# Minibinder substitutions against UPF0235 protein CK551_01920

The target was UPF0235 protein CK551_01920 from Planctomycetota.

Target sequence: MPKIALHPDGLVLSIRVQPGARKNSIHGVHDGALKVSVQAAPEDGKANDAIMELLKKSLSIKRNQIEMLSGQTSRNKKILIRELKLEELAQKIHTLI

Starting binder: GEEEEEEISIEEMLEIVRILEENGLLQFDFEQASPEEQLRFLRTLRENYPEMREMDRRRRRQQ

Structure prediction before any mutation:
């Protein structure tokens, strides 16, 4: 189970990104971060878009519930998730990993 | 029941904030935040506090 932190506006996930993969996928936990693979290259803004779309679909939440707080150019990203309780997010993640 | 959930004092909430900081579960600087951000956070904390305590208790039992 990855670390889920609190923020004034919701919950925060740490993401560890592996760019240039064969498929977009969520595939485990590393050092408290959710491991995410994306096909897009790391220098391309499309990697961030792919991550956000993957999270939206995988967690079954709306795009406007998801915001990248930091790490726009880093493999280590922090993602804010709005309008979701901790228990709900934990349950959704548990079904993915 | 309802009164019990609202009996968390400011002192208790601040202690919980310290515990969250120590465990890396706080993603902003509470003490440097504006009063508005502090109040929004305390609402988020109240909404999720039971689950956060349960997760912390499970973590301590597994070590």
């Amino acid at each position: 189970m990855p670390k889920i932190a609190l923020h004034p506006d919701g919950l925060v996930l740490s993401i560890r990104v592996q760019p240039g993969a064969r498929k977009n996928s969520i595939h485990g936990v590393h050092d408290g971060a959710l491991k995410v693979s994306v096909q897009a290259a790391p220098e391309d803004g499309k990697a961030n878009d792919a991550i956000m779309e993957l999270l939206k679909k995988s967690l079954s939440i709306k795009r406007n519930q998801i915001e990248m707080l930091s790490g726009q150019t880093s493999r280590n990203k922090k993602i804010l998730i709005r309008e979701l309780k901790l228990e709900e997010l934990a349950q959704k993640i548990h079904t993915l990993i | 029941g309802e009164e019990e959930e609202e009996e968390i004092s400011i002192e208790e909430m601040l202690e919980i904030v310290r515990i969250l900081e120590e465990n890396g579960l706080l993603q902003f600087d509470f003490e440097q935040a504006s009063p508005e951000e502090q109040l929004r956070f305390l609402r988020t904390l109240r909404e999720n506090y039971p689950e956060m305590r349960e997760m912390d208790r499970r973590r301590r039992r597994q070590q």

The structures and binding effects below were all computed by a prediction model, and none was measured.

## 1. E51A

E51A was predicted to be beneficial and gave the new parent sequence. In the binder's second helix, Glu51 had rested against target Leu86, close to the like charge of Glu87. Alanine touched both, probably relieving repulsion while preserving the packing.

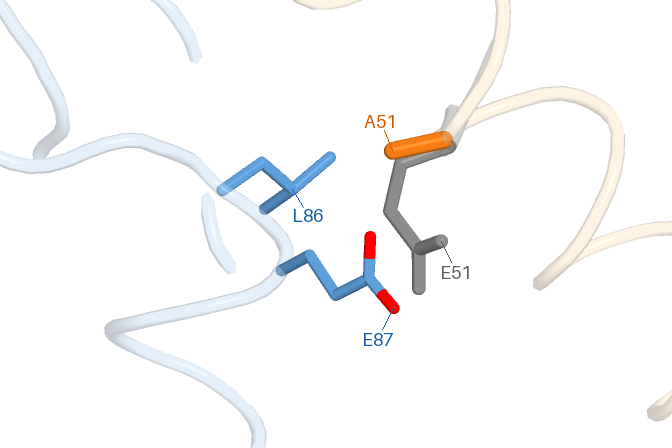
E51A beside target Leu86 and Glu87, with the old side chain gray, the new one orange and target residues blue. Throughout, dashed lines are the polar contacts of just the one model drawn; only those that persist from model to model count as bonds in the text.

## 2. Q27Y/T44Y

With Q27Y/T44Y, predicted affinity fell steeply, and the candidate was dropped. The binder's loop residue Gln27 had lain against target Ala5, Val12 and Lys78, while helical Thr44 hydrogen-bonded to the backbone of target Pro8. No reliable binding mode emerged, perhaps because one or both tyrosines were too bulky.

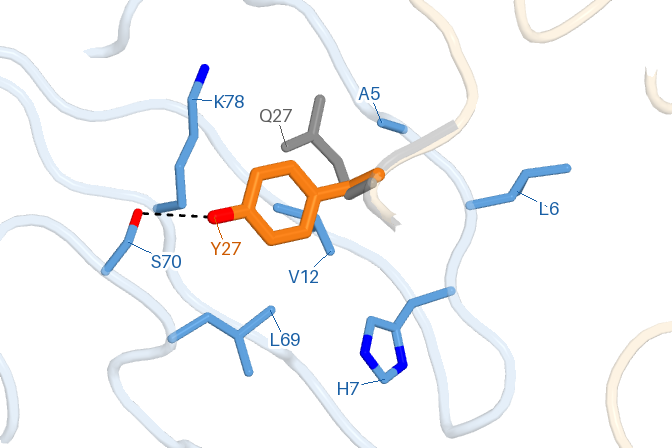
Q27Y with target residues including Ala5, Leu6, Val12 and Lys78.

## 3. L26I/F28L/F41W

L26I/F28L/F41W was a far poorer predicted binder and was discarded. Binder Leu26 had only grazed the target, but Phe28 had contacted target His7 and Pro8, and Phe41 had covered Leu6 through Pro8. The model could not place this candidate convincingly. Tryptophan may have crowded the site, though its effect was not isolated.

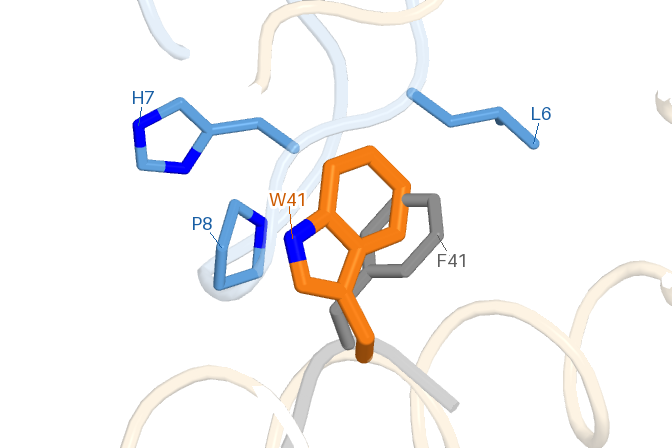
F41W with target Leu6, His7 and Pro8.

## 4. Q27M/M52E

Q27M/M52E was expected to reduce affinity sharply, so the parent sequence stayed. Binder Met52, in the second helix, had nestled against target Leu6 and Leu86, an unpromising place for a carboxylate. That mismatch or the loss of polar Gln27 could explain why no dependable complex formed.

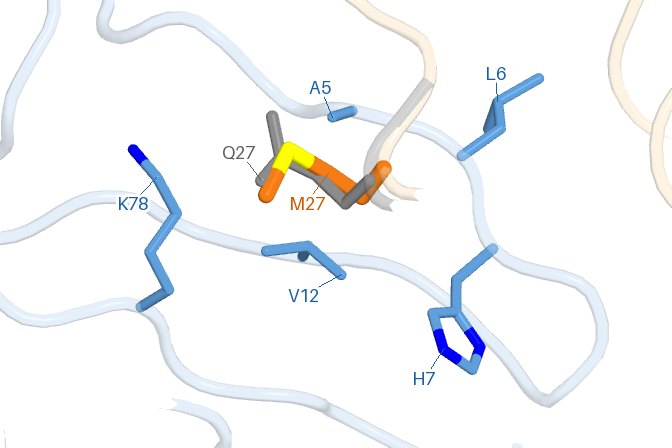
Q27M with target Ala5, Leu6, His7, Val12 and Lys78.

## 5. L25W/M55A

L25W/M55A was predicted to be deleterious and was not kept. Binder Leu25 had made a backbone hydrogen bond with target Leu6, and Met55 had touched target Leu86 and Ala90. The candidate's placement was uncertain; either added bulk in the loop or lost helix packing could have been responsible.

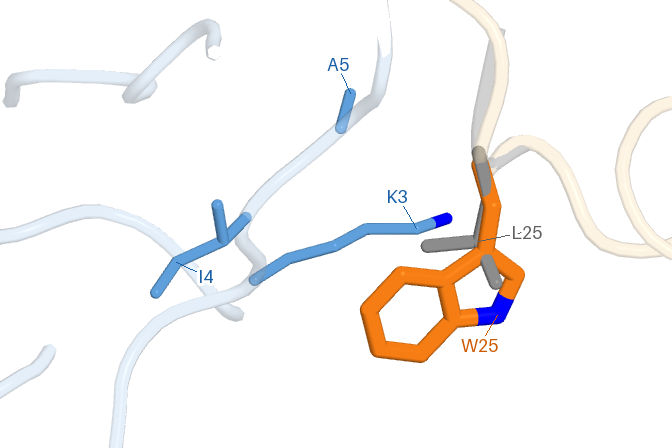
L25W with target Lys3, Ile4 and Ala5.

## 6. F41L/M52V

Predicted affinity rose with F41L/M52V, which became the parent sequence. Binder Leu41 retained phenylalanine's contacts with target Leu6, His7 and Pro8, whereas Val52 only brushed Leu6 and Leu86. Binder Leu26 and Leu45 now packed against target Leu6, and Thr44 gained a hydrogen bond to the backbone of target His7. The smaller hydrophobic pair may have let the target loop settle closer.

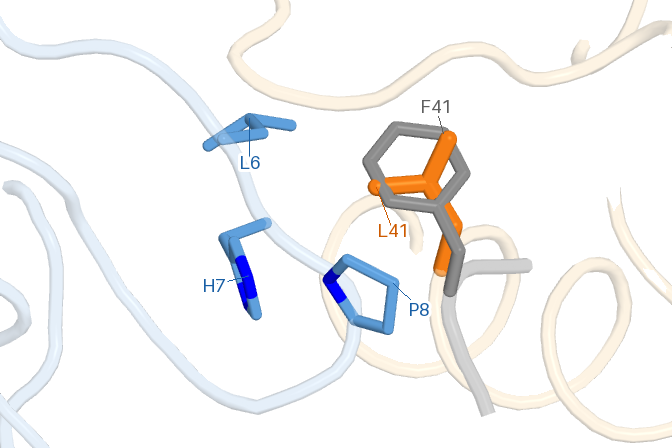
F41L with target Leu6, His7 and Pro8.

## 7. E47Q

E47Q was predicted to be neutral and was not adopted. Glutamate and glutamine at this position in the binder's second helix both barely reached target Lys85, suggesting that the negative charge contributed little.

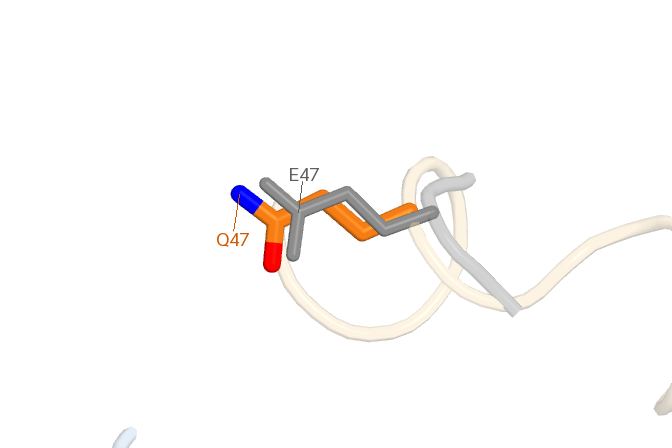
E47Q, with no target residue near enough to draw.

## 8. R40H

R40H made a poorer predicted binder and was rejected. Binder Arg40, in the second helix, had leaned on target Pro8 and formed a salt bridge with Asp9. Histidine still touched Pro8 and hydrogen-bonded to its backbone, but the salt bridge disappeared, as did the bond from binder Thr44 to target His7. A shorter, mostly neutral side chain was apparently a weak substitute.

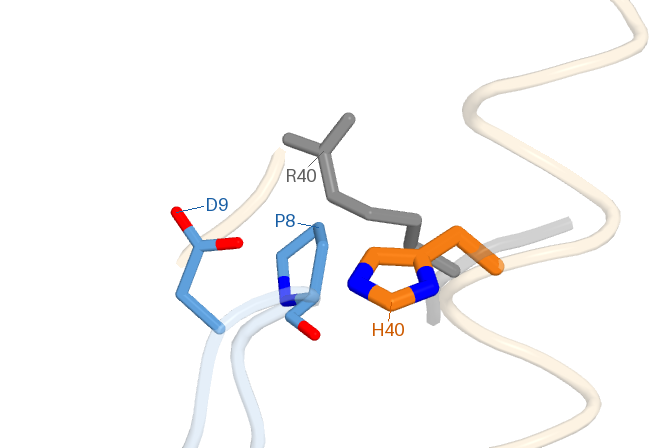
R40H with target Pro8 and Asp9.

## 9. F28I/R40A

F28I/R40A was expected to reduce affinity and was set aside. Neither new residue kept a stable target contact, so their packing on Pro8 and the bridge to Asp9 were lost. The binder shifted, and its Leu26 left target Leu6. Given the R40H result, removing arginine was a plausible cause.

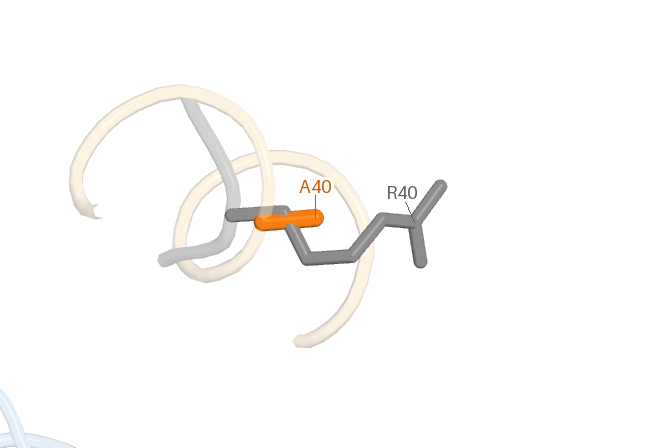
R40A, with the old binder overlaid on the new pose and no target residue close enough to show.

## 10. F28Q/L41M

For F28Q/L41M, predicted affinity fell a long way, leaving the parent sequence unchanged. Both original binder residues had packed against target Pro8, and the candidate had no trustworthy docked arrangement. Polar glutamine and flexible methionine may together have covered the proline ring less well.

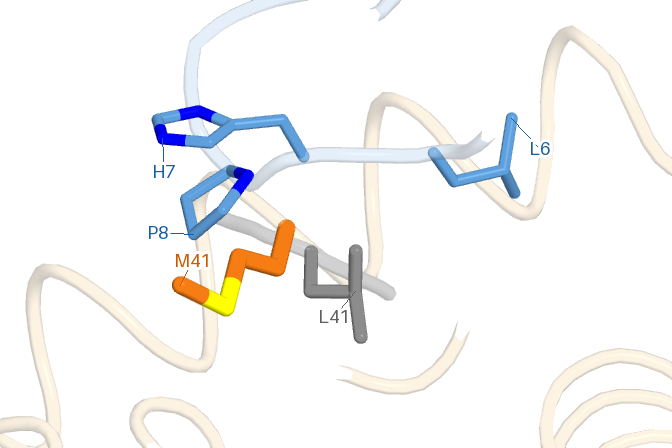
L41M overlaid on the earlier design's pose, with target Leu6, His7 and Pro8.

## 11. L25E/L26V/A51G

L25E/L26V/A51G was predicted to be strongly deleterious and was abandoned. Binder Leu25 and Leu26 had engaged target Lys3 and Leu6, while Ala51 touched Leu86. The binder adopted a different pose in which none of the replacements held a contact. Reduced hydrophobic surface and a helix-weakening glycine were both possible causes.

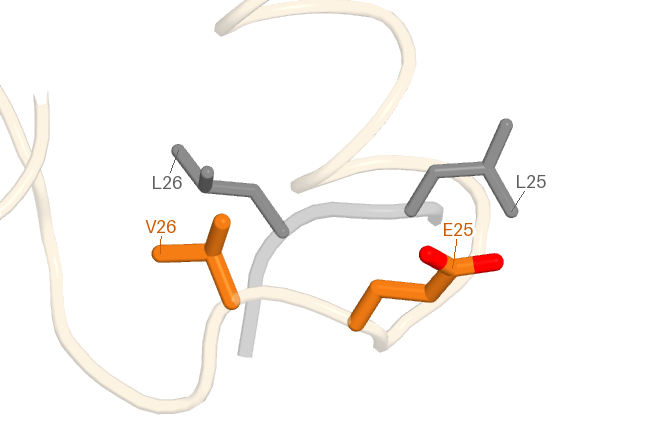
L25E and L26V, with the old binder overlaid on the new pose and no target residue within drawing range.

## 12. L25F/N48D

L25F/N48D was a much poorer predicted binder and went no further. Binder Asn48, in the second helix, had touched target Leu86 and hydrogen-bonded to its backbone; aspartate lacks that side chain's hydrogen-bond donor. Both substituted positions disengaged as the binder moved, and its Leu41 lost target His7 and Pro8. Either substitution could have triggered the shift.

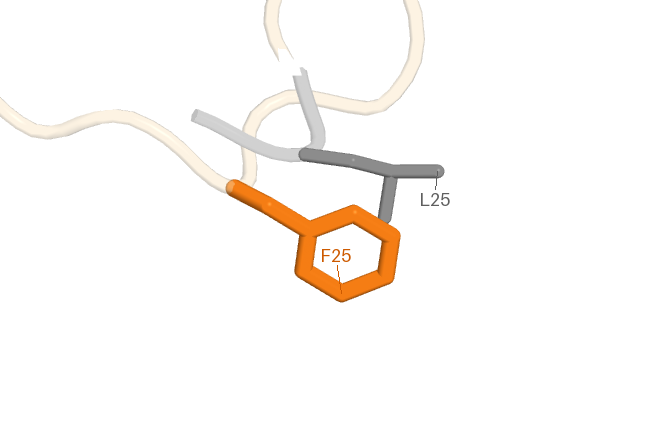
L25F, with the old binder overlaid on the new pose and no target residue near enough to appear.

## 13. L26K/F28W

L26K/F28W was expected to reduce affinity greatly and was not retained. These binder loop positions had contacted target Leu6 and Pro8, respectively, and no credible complex was found after the change. A charge beside leucine or a larger ring beside proline may have fitted badly.

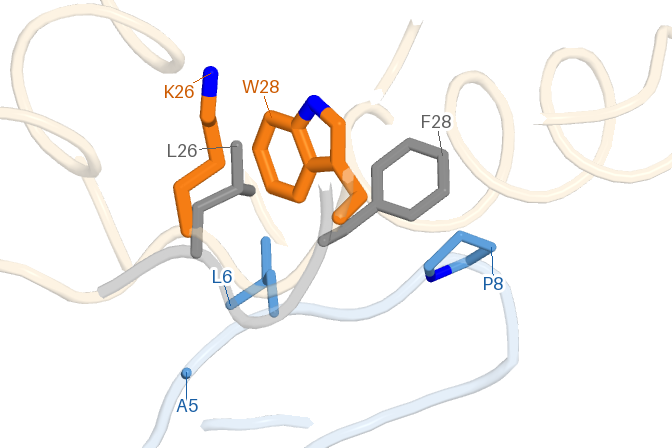
L26K and F28W with target Ala5, Leu6 and Pro8.

## 14. T44V/E47R

T44V/E47R was a better predicted binder and became the parent sequence. Binder Val44 gave up threonine's hydrogen bonds to the backbone of target His7 and Pro8 and packed against Pro8 instead. Binder Arg47 remained at the fringe of target Lys85. The contacts pointed toward a benefit from nonpolar packing, but the substitutions were not tested separately.

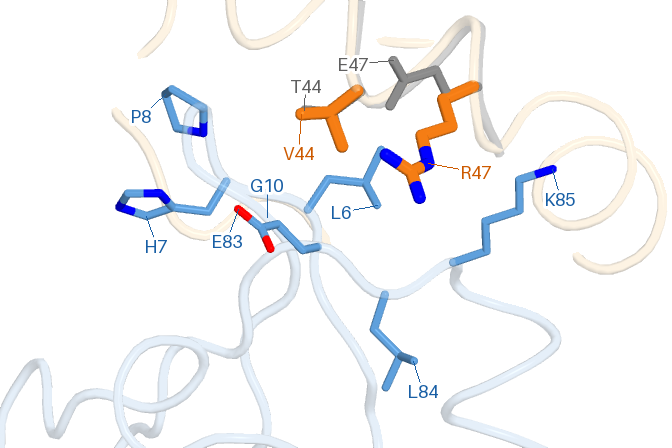
T44V and E47R with target residues including Leu6, His7, Pro8 and Lys85.

## 15. E7N/I16L/Q27D

E7N/I16L/Q27D was expected to enhance affinity and was carried forward. Binder Asp27 kept the backbone hydrogen bond to target Leu6 and the packing against Val12 and Lys78, and added a salt bridge to Lys78. Binder Val44 gained contact with target Leu6 as binder Leu20 lost it. The charge pair was a plausible contributor, although binder positions 7 and 16, which had no lasting target contacts, could have acted indirectly.

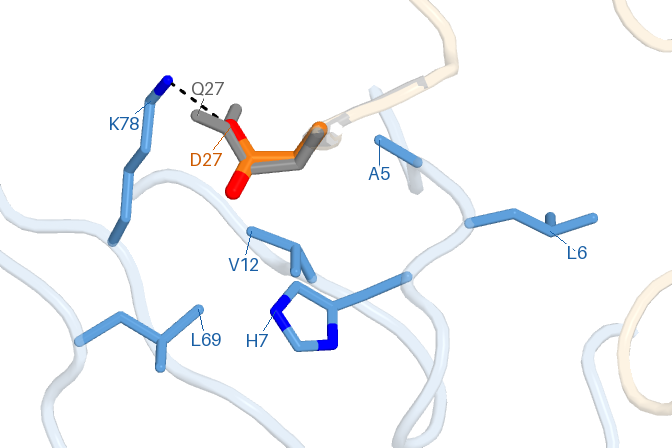
Q27D with target residues including Leu6, Val12 and Lys78.

## 16. N23E/F28I

Predicted affinity rose with N23E/F28I, giving a new parent sequence. Binder Glu23, in the first helix, only skimmed target Lys3, as asparagine had, and Ile28 maintained the packing on target Pro8. Binder Asp27 gained contact with target His7 but lost packing on Lys78, and binder Leu26 left target Leu6. These contacts did not clearly explain the gain. They did show that Ile28, unhelpful alongside R40A, was tolerated here with Arg40 present.

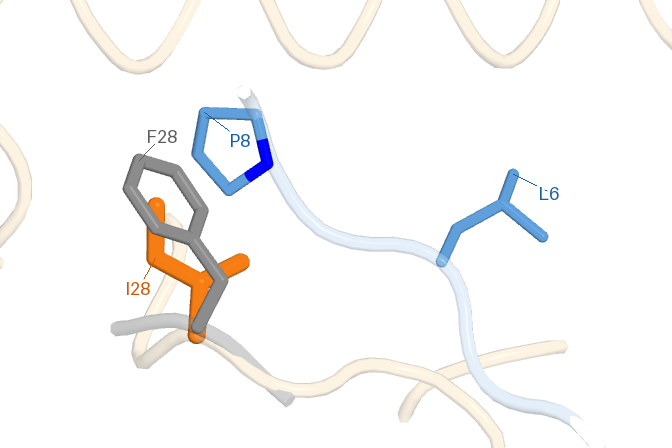
F28I with target Leu6 and Pro8.

## 17. I28A/V52K

I28A/V52K was predicted to be severely deleterious and was discarded. Alanine shortened the binder side chain that met target Pro8, while lysine brought a charge near target Leu86. No well-defined complex resulted, echoing the earlier candidate with glutamate at binder position 52, though both carried a second substitution.

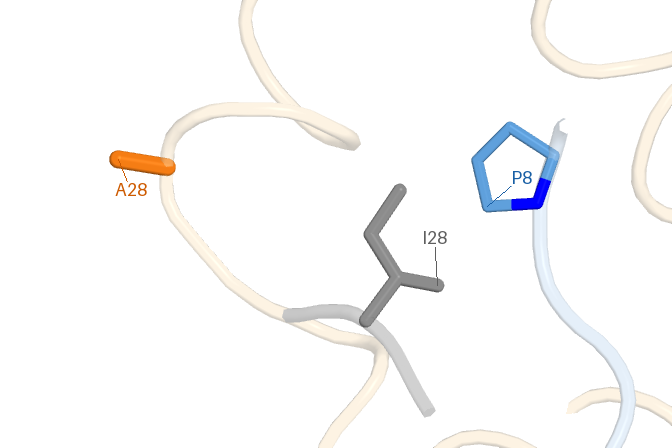
I28A overlaid on the earlier design's pose, with target Pro8.

## Final design and target preferences

Candidate 16 was the best overall, a far better predicted binder than the starting design, with a confidently modelled interface. It carried E7N/I16L/N23E/Q27D/F28I/F41L/T44V/E47R/E51A/M52V.

Final binder: GEEEEENISIEEMLELVRILEEEGLLDIDFEQASPEEQLRLLRVLRRNYPAVREMDRRRRRQQ

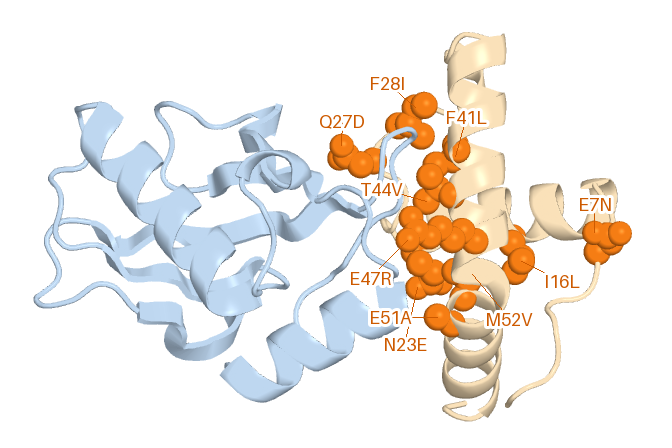
The whole final complex, with the target pale blue, the binder pale orange and side chains that differ from the start as orange spheres.

The predictions favored medium-sized aliphatic side chains around the target's Leu6–Pro8 loop, supplied by binder Ile28, Leu41, Val44 and Leu45. Binder Leu25 and Asp27 held target Leu6 through backbone hydrogen bonds. Complementary charges flanked this patch, with binder Arg40 paired to target Asp9 and binder Asp27 to target Lys78. At target Leu86, the favored binder residues were Asn48, for its hydrogen bond to the backbone, and a small, uncharged Ala51.

Substitutions tested alone argued against histidine in place of binder Arg40 and against glutamate at position 51, near target Glu87. With less certainty, because they came in combinations, the predictions also disfavored replacing binder Leu25 or Asn48, putting tyrosine at 27 or 44 or tryptophan at 28 or 41, making 28 tiny or polar, and placing a charge at 26 or 52.